Nanobody variants against a rosid NTF2 domain-containing protein

Target, an NTF2 domain-containing protein from rosids: MAASIPEAPIPPPDVVGNAFVHQYYLILHQSPELVHRFYQDDSKLGRPEEGGIMSTTTTMHAINEKILSLGYGEFRAEITTVDSQESYDGGVLVLVTGYLTGNDNVRQKFTQSFFLAPQDKGYFVLNDVFRYVDDAKLQNGNLMLSIVLKVQPLLTRVRDG

Starting nanobody, numbered sequentially like the target: QVQLVESGGGSVQPGESLRLSCQASGRISSLFVTAWYRQAPGKQRELVARIFHDGTTEYGDSAWGRFTISRDNTRNTVYLQMTSLNVEDTAVYYCNGLRVSRGPRFTLEEYWGRGTQVTVSS

Predicted starting complex, target first:
């Protein structure tokens, strides 16, 4: 029956995701004018605008203009986590957290999701959604700590690790 | 283009050890990940161990605690040290490598060796 299809194993989703992230952020820093080549015309690139509204850019040409306008060549990425899942029709969902640090040495925490759609001998980015993450936990940490302190005297600290 | 050649297979008795070698024709350090898979007759090919470019290792369930993967960049070789072998370890062992393209297009170049037979029998 269908259980005997003898195809060579494809790389697992976590290997694909880690390899993609390694390559993507390297090119983003070194050669931002080439990053649009990870995409296709039907790809959607989501970026926050001033005021917090998420913009969506499509076509490779417009994606190139958007990426260049954001000046990523002036930033270096520090990747904290990469999580990947096998997804629809052989695609791979990738979630990234990390920091972008500019020439002013300000570290900005970010998260970014990619959907990698299969293509000949690889993948392209079909969806890309990026968000800076405020350190609101530090600002809202007093609220969460107040809730804990009001309910019980447990000293519960977030463990690093 | 990378060619992978396995060696070190053979026949052993239960409880014995073997070390498999996978030698690359190109630089082994250019591979994002190098892995050992195995396939016993009538079974699907399964992961045994893998080693990433940064030295991180992962093991399949059947190998955990008994097998060790390592890489020697100067000898351009990835090793699989197998200990406490049993009959269920009888299989063809394959070396596998994955290289990420250097350009902005994200392509994966996968390489397979021809395999080396390991037979465990009393």
């Amino acid at each position: 029956m269908a259980a005997s299809i003898p195809e060579a194993p494809i790389p697992p989703p976590d290997v694909v995701g880690n390899a993609f992230v390694h390559q993507y952020y390297l090119i983003l820093h070194q050669s931002p004018e080439l990053v649009h080549r990870f995409y296709q015309d039907d790809s959607k690139l989501g970026r926050p605008e001033e005021g917090g509204i998420m913009s969506t850019t499509t076509t490779m040409h417009a994606i190139n203009e958007k990426i260049l306008s954001l000046g990523y060549g002036e930033f270096r990425a520090e990747i904290t986590t990469v999580d990947s899942q096998e997804s629809y029709d052989g695609g791979v969902l990738v979630l990234v957290t990390g920091y972008l640090t500019g020439n002013d040495n300000v570290r900005q925490k970010f998260t970014q999701s990619f959907f990698l759609a299969p293509q000949d001998k690889g993948y392209f980015v079909l969806n890309d959604v990026f968000r800076y993450v405020d350190d609101a936990k530090l600002q809202n940490g007093n609220l969460m700590l107040s809730i804990v302190l009001k309910v019980q005297p447990l000293l519960t600290r977030v463990r690093d690790g | 283009q990378v060619q992978l050649v396995e060696s070190g297979g053979g026949s052993v008795q239960p409880g014995e050890s073997l070390r498999l070698s996978c030698q690359a024709s190109g630089r082994i350090s250019s591979l994002f990940v190098t892995a050992w898979y195995r396939q016993a007759p009538g079974k699907q090919r399964e992961l045994v161990a893998r080693i990433f470019h940064d030295g991180t290792t992962e093991y399949g369930d059947s190998a955990w605690g008994r097998f060790t993967i390592s890489r020697d960049n100067t000898r351009n070789t990835v090793y699989l040290q197998m200990t406490s072998l049993n009959v269920e370890d009888t299989a063809v062992y394959y070396c596998n490598g994955l290289r990420v393209s250097r350009g902005p297009r994200f392509t994966l170049e996968e390489y397979w060796g021809r395999g080396t037979q390991v037979t465990v029998s009393s």

All structures and binding outcomes here came from computational prediction, not measurement.

With the starting nanobody as the template, the first variant changed F to L at position 32 in CDR1 and V to H at position 100 in CDR3. F32 had rested on target helix residues N18, A19 and H22, and V100 on Q23. The variant scored below the template. H100 added a hydrogen bond to Q23, but L32 retained only A19. Reduced coverage of the helix may have been the cost, though the substitutions were not tested separately.

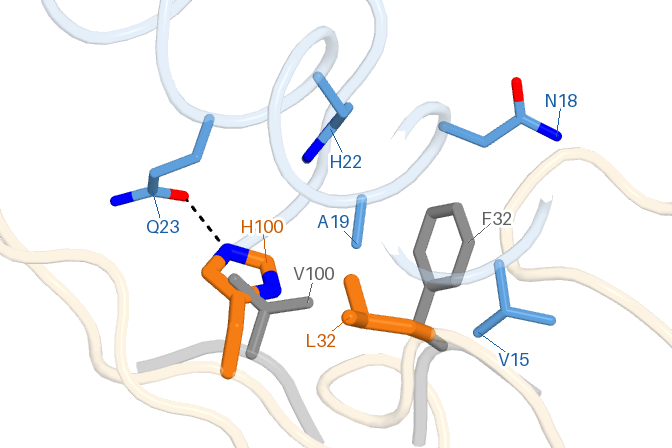
F to L at position 32 and V to H at position 100 near target N18, A19, H22 and Q23, with old side chains gray, new ones orange and target residues blue. In every panel, a dashed line is a polar contact in that particular model; only those that persist from model to model count as bonds in the text.

Next came G to I at position 103 and P to A at position 104, both in CDR3. The G103 backbone had hydrogen-bonded to target Q23, while P104 lay against L34, R37 and F38. This was a better predicted binder and became the template. I103 kept the backbone bond, A104 still touched L34 and R37, and binder F106 gained target V16. Removing the rigid proline may have let the loop settle, but neither substitution could be credited alone.

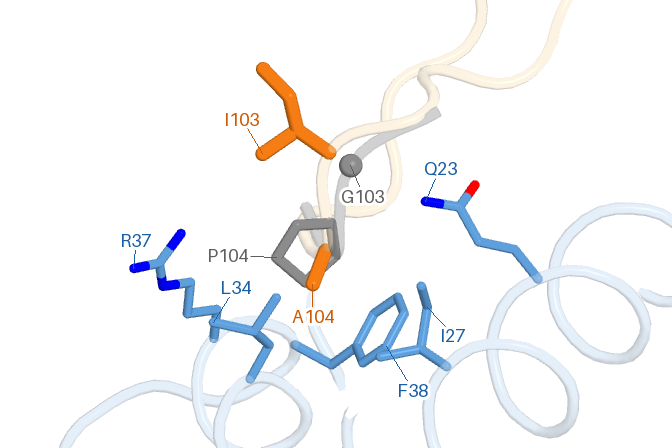
G to I at position 103 and P to A at position 104, with target Q23, L34, R37 and F38.

Another variant combined F to Y at position 32 with E to W at position 110 in CDR3. F32 had covered target N18, A19 and H22, whereas E110 only grazed P9 and P11. It scored level with the template and was not kept. Y32 preserved the packing and hydrogen-bonded to the N18 backbone, and W110 lay against I10, P11 and P12. Contacts lost by binder R50, V100 and A104 may have offset these gains.

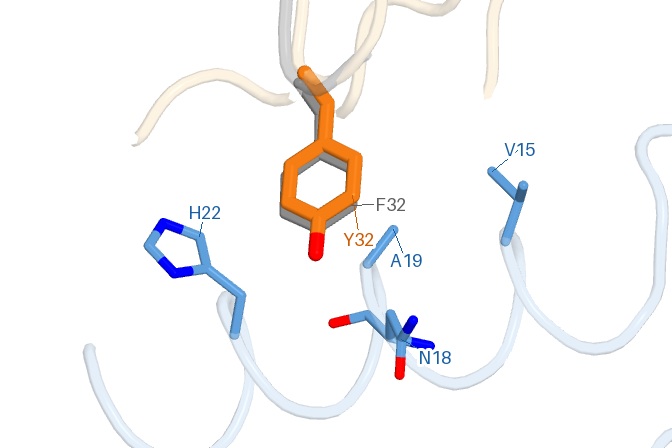
F to Y at position 32, with target V15, N18, A19 and H22.

In CDR3, S to D at position 101 was paired with R to G at position 105. S101 had bonded to target Q23 through its backbone, and R105 had brushed R37, F38 and Q119. The pair scored below the template. D101 kept the bond and G105 remained marginal, so the contacts did not explain the drop.

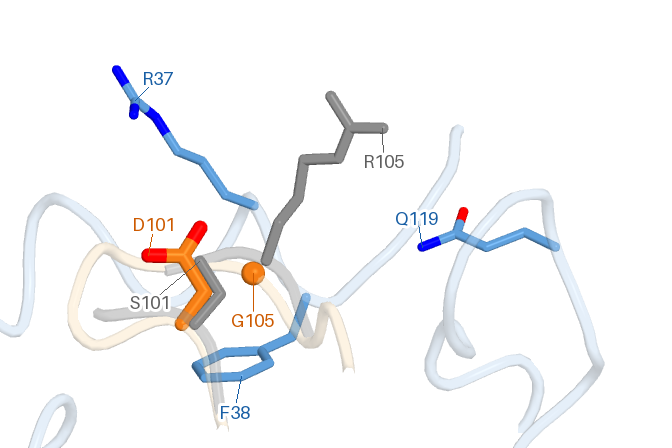
S to D at position 101 and R to G at position 105, with target R37, F38 and Q119.

H to F at position 53 replaced a CDR2 histidine that sat against target H22. The result was a poorer predicted binder. F53 still met H22, while binder F106 lost V16. The polar imidazole may suit this spot better than a purely hydrophobic ring, although no lost hydrogen bond pointed to that.

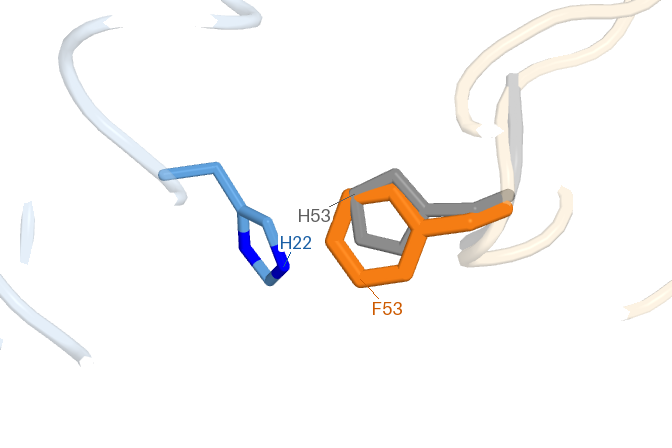
H to F at position 53, with target H22.

F to L at position 106 altered a CDR3 residue nestled among target V16, A19, F20, F38 and Y123, with a backbone-to-backbone hydrogen bond to Y123. This variant scored far below the template. L106 kept the bond but no longer reached V16 or F38. Leucine is also hydrophobic, so this largely aromatic pocket probably needed the size and flat face of phenylalanine.

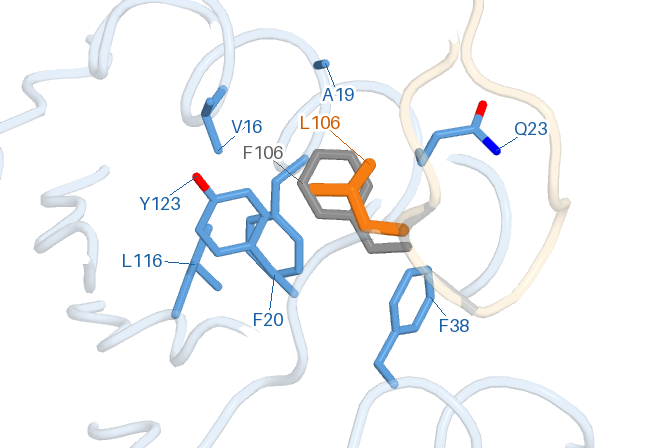
F to L at position 106, with target V16, A19, F20, F38 and Y123.

The next substitution was F to Y at position 52 in CDR2, where the phenylalanine had no consistent target contact. It scored above the template and was carried forward. Y52 packed against target N18 and hydrogen-bonded to it. Since tyrosine adds only a hydroxyl, that group probably supplied the gain by giving the asparagine amide a polar partner.

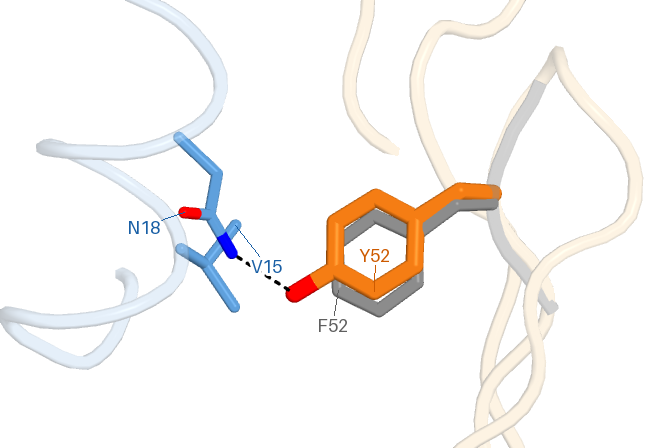
F to Y at position 52, with target V15 and N18.

V to W at position 100 exchanged the CDR3 valine that lay against target Q23. The variant was a much poorer predicted binder. No reliable bound arrangement emerged, so its contacts could not be read. The large indole may simply not have fitted between the loop and the target helix.

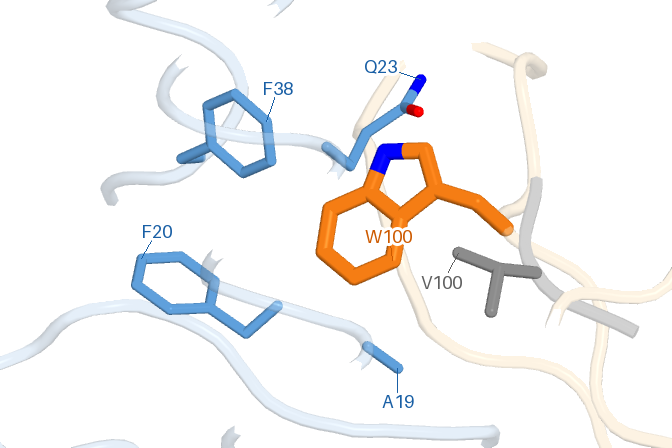
V to W at position 100, with target A19, F20, Q23 and F38.

I to R at position 103 was tried where the isoleucine had bonded to target Q23 through its backbone. The variant scored about the same as the template, which was retained. R103 only skimmed Q23, and binder R50 lost a salt bridge with target D14, while framework residues R45 and W112 picked up target P6. Tolerance of such a different side chain suggested that position 103 contributed little through its side chain.

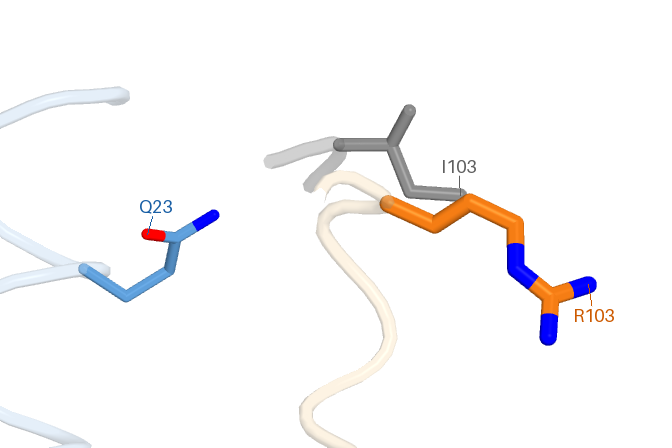
I to R at position 103, with target Q23.

E to Q at position 110 removed the charge from a residue now resting on target P11. It scored on a par with the template and was set aside. Q110 kept P11 and added a hydrogen bond to the P9 backbone. A bond at the edge of the interface, competing with water, may have been worth little.

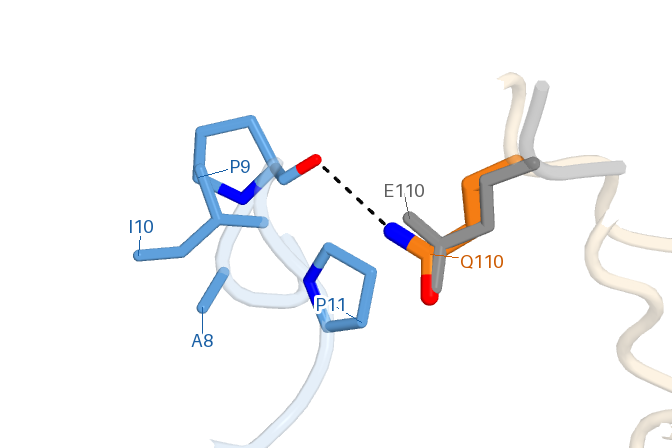
E to Q at position 110, with target A8, P9, I10 and P11.

L to R at position 108 changed a CDR3 residue that leaned on target Y123 and shared a backbone-to-backbone hydrogen bond with K121. This scored far below the template. The modelling found no dependable binding mode. A long, charged side chain was probably a poor match for the nonpolar surface that leucine had covered.

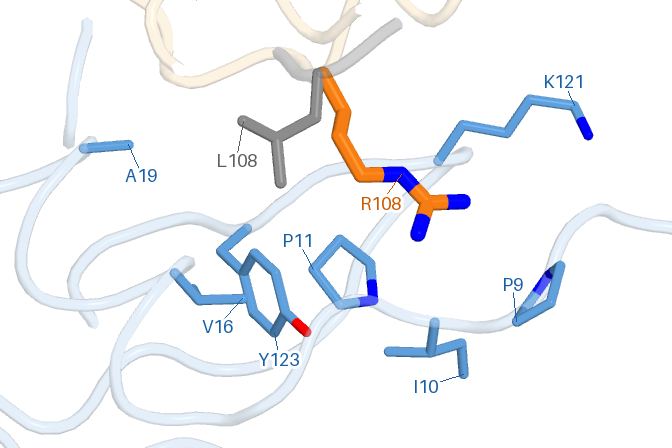
L to R at position 108, with target P11, V16, K121 and Y123.

F to L at position 32 was then combined with E to D at position 110. The old residues had touched target N18, A19 and H22, and target P11, respectively. The combination was a far poorer predicted binder than the template. L32 hardly reached the helix, D110 only brushed A8 and P9, and binder R50 lost its salt bridge with D14. Shrinking both side chains probably loosened two parts of the interface at once.

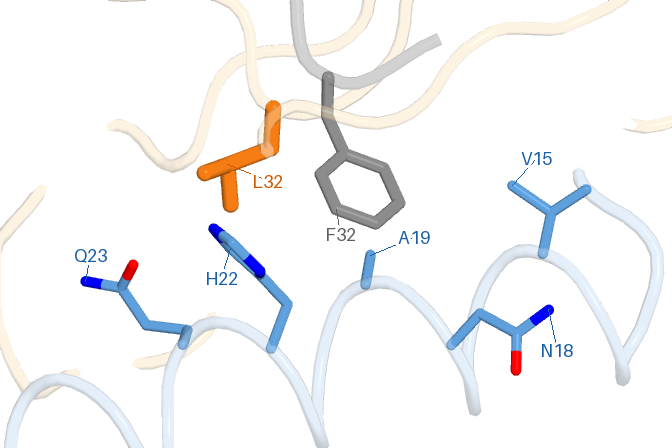
F to L at position 32, with target N18, A19, H22 and Q23.

L to F at position 98 replaced a CDR3 leucine that was only lightly touching target P11 and V15. The variant scored above the template and took its place. F98 packed against P11, P12 and V15, and binder V33 also gained V15. Aromatic rings stack well on prolines, and the fuller packing apparently outweighed the loss of the R50 salt bridge and of the E110 and W112 contacts with target prolines.

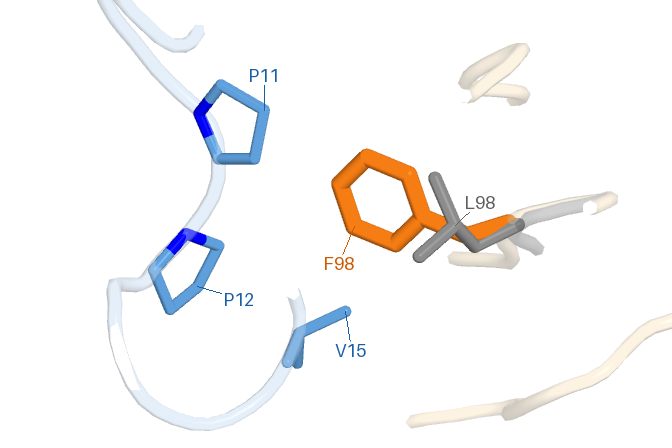
L to F at position 98, with target P11, P12 and V15.

For L to D at position 108, the leucine being replaced now lay against target P11 and V16 and still bonded to the K121 backbone. The outcome was a much poorer predicted binder. As with arginine, no trustworthy complex was obtained. With both charges disfavored, the likely problem was placing a charged group on a hydrophobic patch, even with target K121 nearby.

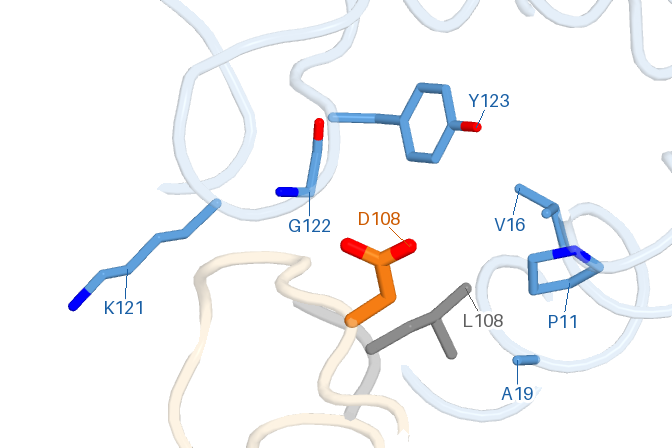
L to D at position 108, with target P11, V16, K121 and Y123.

F to S at position 32 was tested together with T to I at position 107 in CDR3. F32 had spanned target N18, A19 and H22, and T107 had touched K121. This variant scored below the template. I107 kept K121, but S32 held only A19, and binder Y52 lost its hydrogen bond to N18. Every variant lacking a ring at position 32 had fared worse, which implicated the serine, although each carried a second substitution.

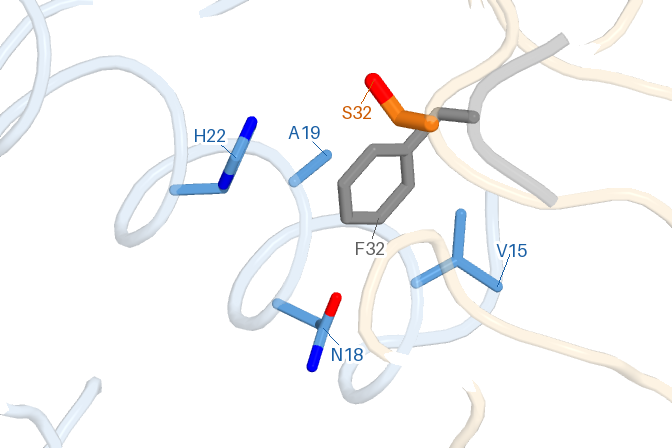
F to S at position 32, with target V15, N18, A19 and H22.

R to K at position 102 was paired with I to G at position 103, restoring the original glycine. R102 had grazed target Q23 and I27, and the I103 backbone had bonded to Q23. This was a better predicted binder and became the template. K102 remained peripheral and G103 kept the bond. Further along CDR3, A104 gained a backbone-to-backbone hydrogen bond with target F38, T107 gained G122, and L108 traded V16 for Y123, while V100 lost Q23. Glycine's flexibility may have helped the loop reseat, but its effect was not separated from the lysine's.

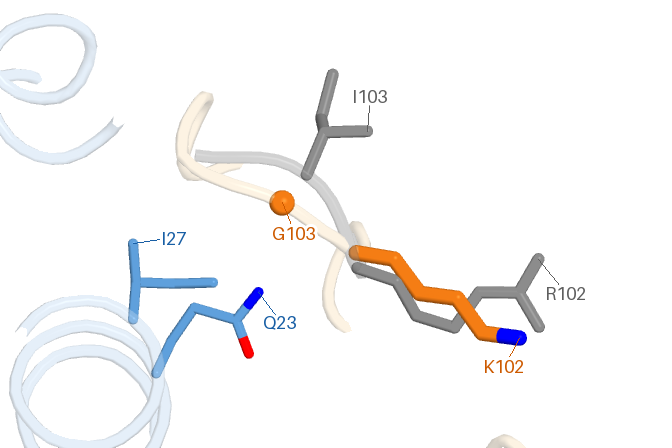
R to K at position 102 and I to G at position 103, with target Q23 and I27.

That last template was the best design overall and scored far above the starting nanobody, with a confidently predicted interface. It carried F to Y at position 52, L to F at position 98, R to K at position 102 and P to A at position 104.

Final nanobody: QVQLVESGGGSVQPGESLRLSCQASGRISSLFVTAWYRQAPGKQRELVARIYHDGTTEYGDSAWGRFTISRDNTRNTVYLQMTSLNVEDTAVYYCNGFRVSKGARFTLEEYWGRGTQVTVSS

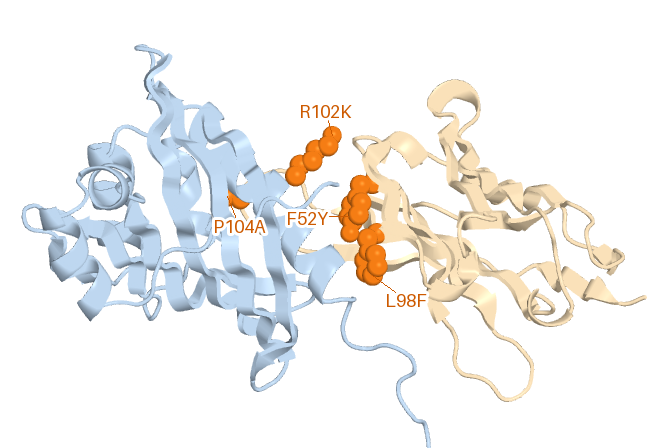
The final complex, with the target pale blue, the binder pale orange and side chains that differ from the start as orange spheres.

The predictions favored a binder whose CDR3 placed phenylalanine at position 106 among target A19, F20, F38 and Y123, and uncharged, hydrophobic leucine at position 108. Backbone hydrogen bonds held this loop to target Q23, F38, K121 and Y123. Around it, they favored a ring at position 98 against P11, P12 and V15, tyrosine at position 52 for N18, histidine over phenylalanine at position 53 beside H22, and probably a ring at position 32 across N18, A19 and H22. Alanine at position 104 and lysine and glycine at positions 102 and 103 were supported only through paired substitutions. The changes to avoid were shrinking position 106, charging position 108, placing tryptophan at position 100 and, less certainly, shrinking position 32. Extra contacts from position 110 brought no predicted gain in binding.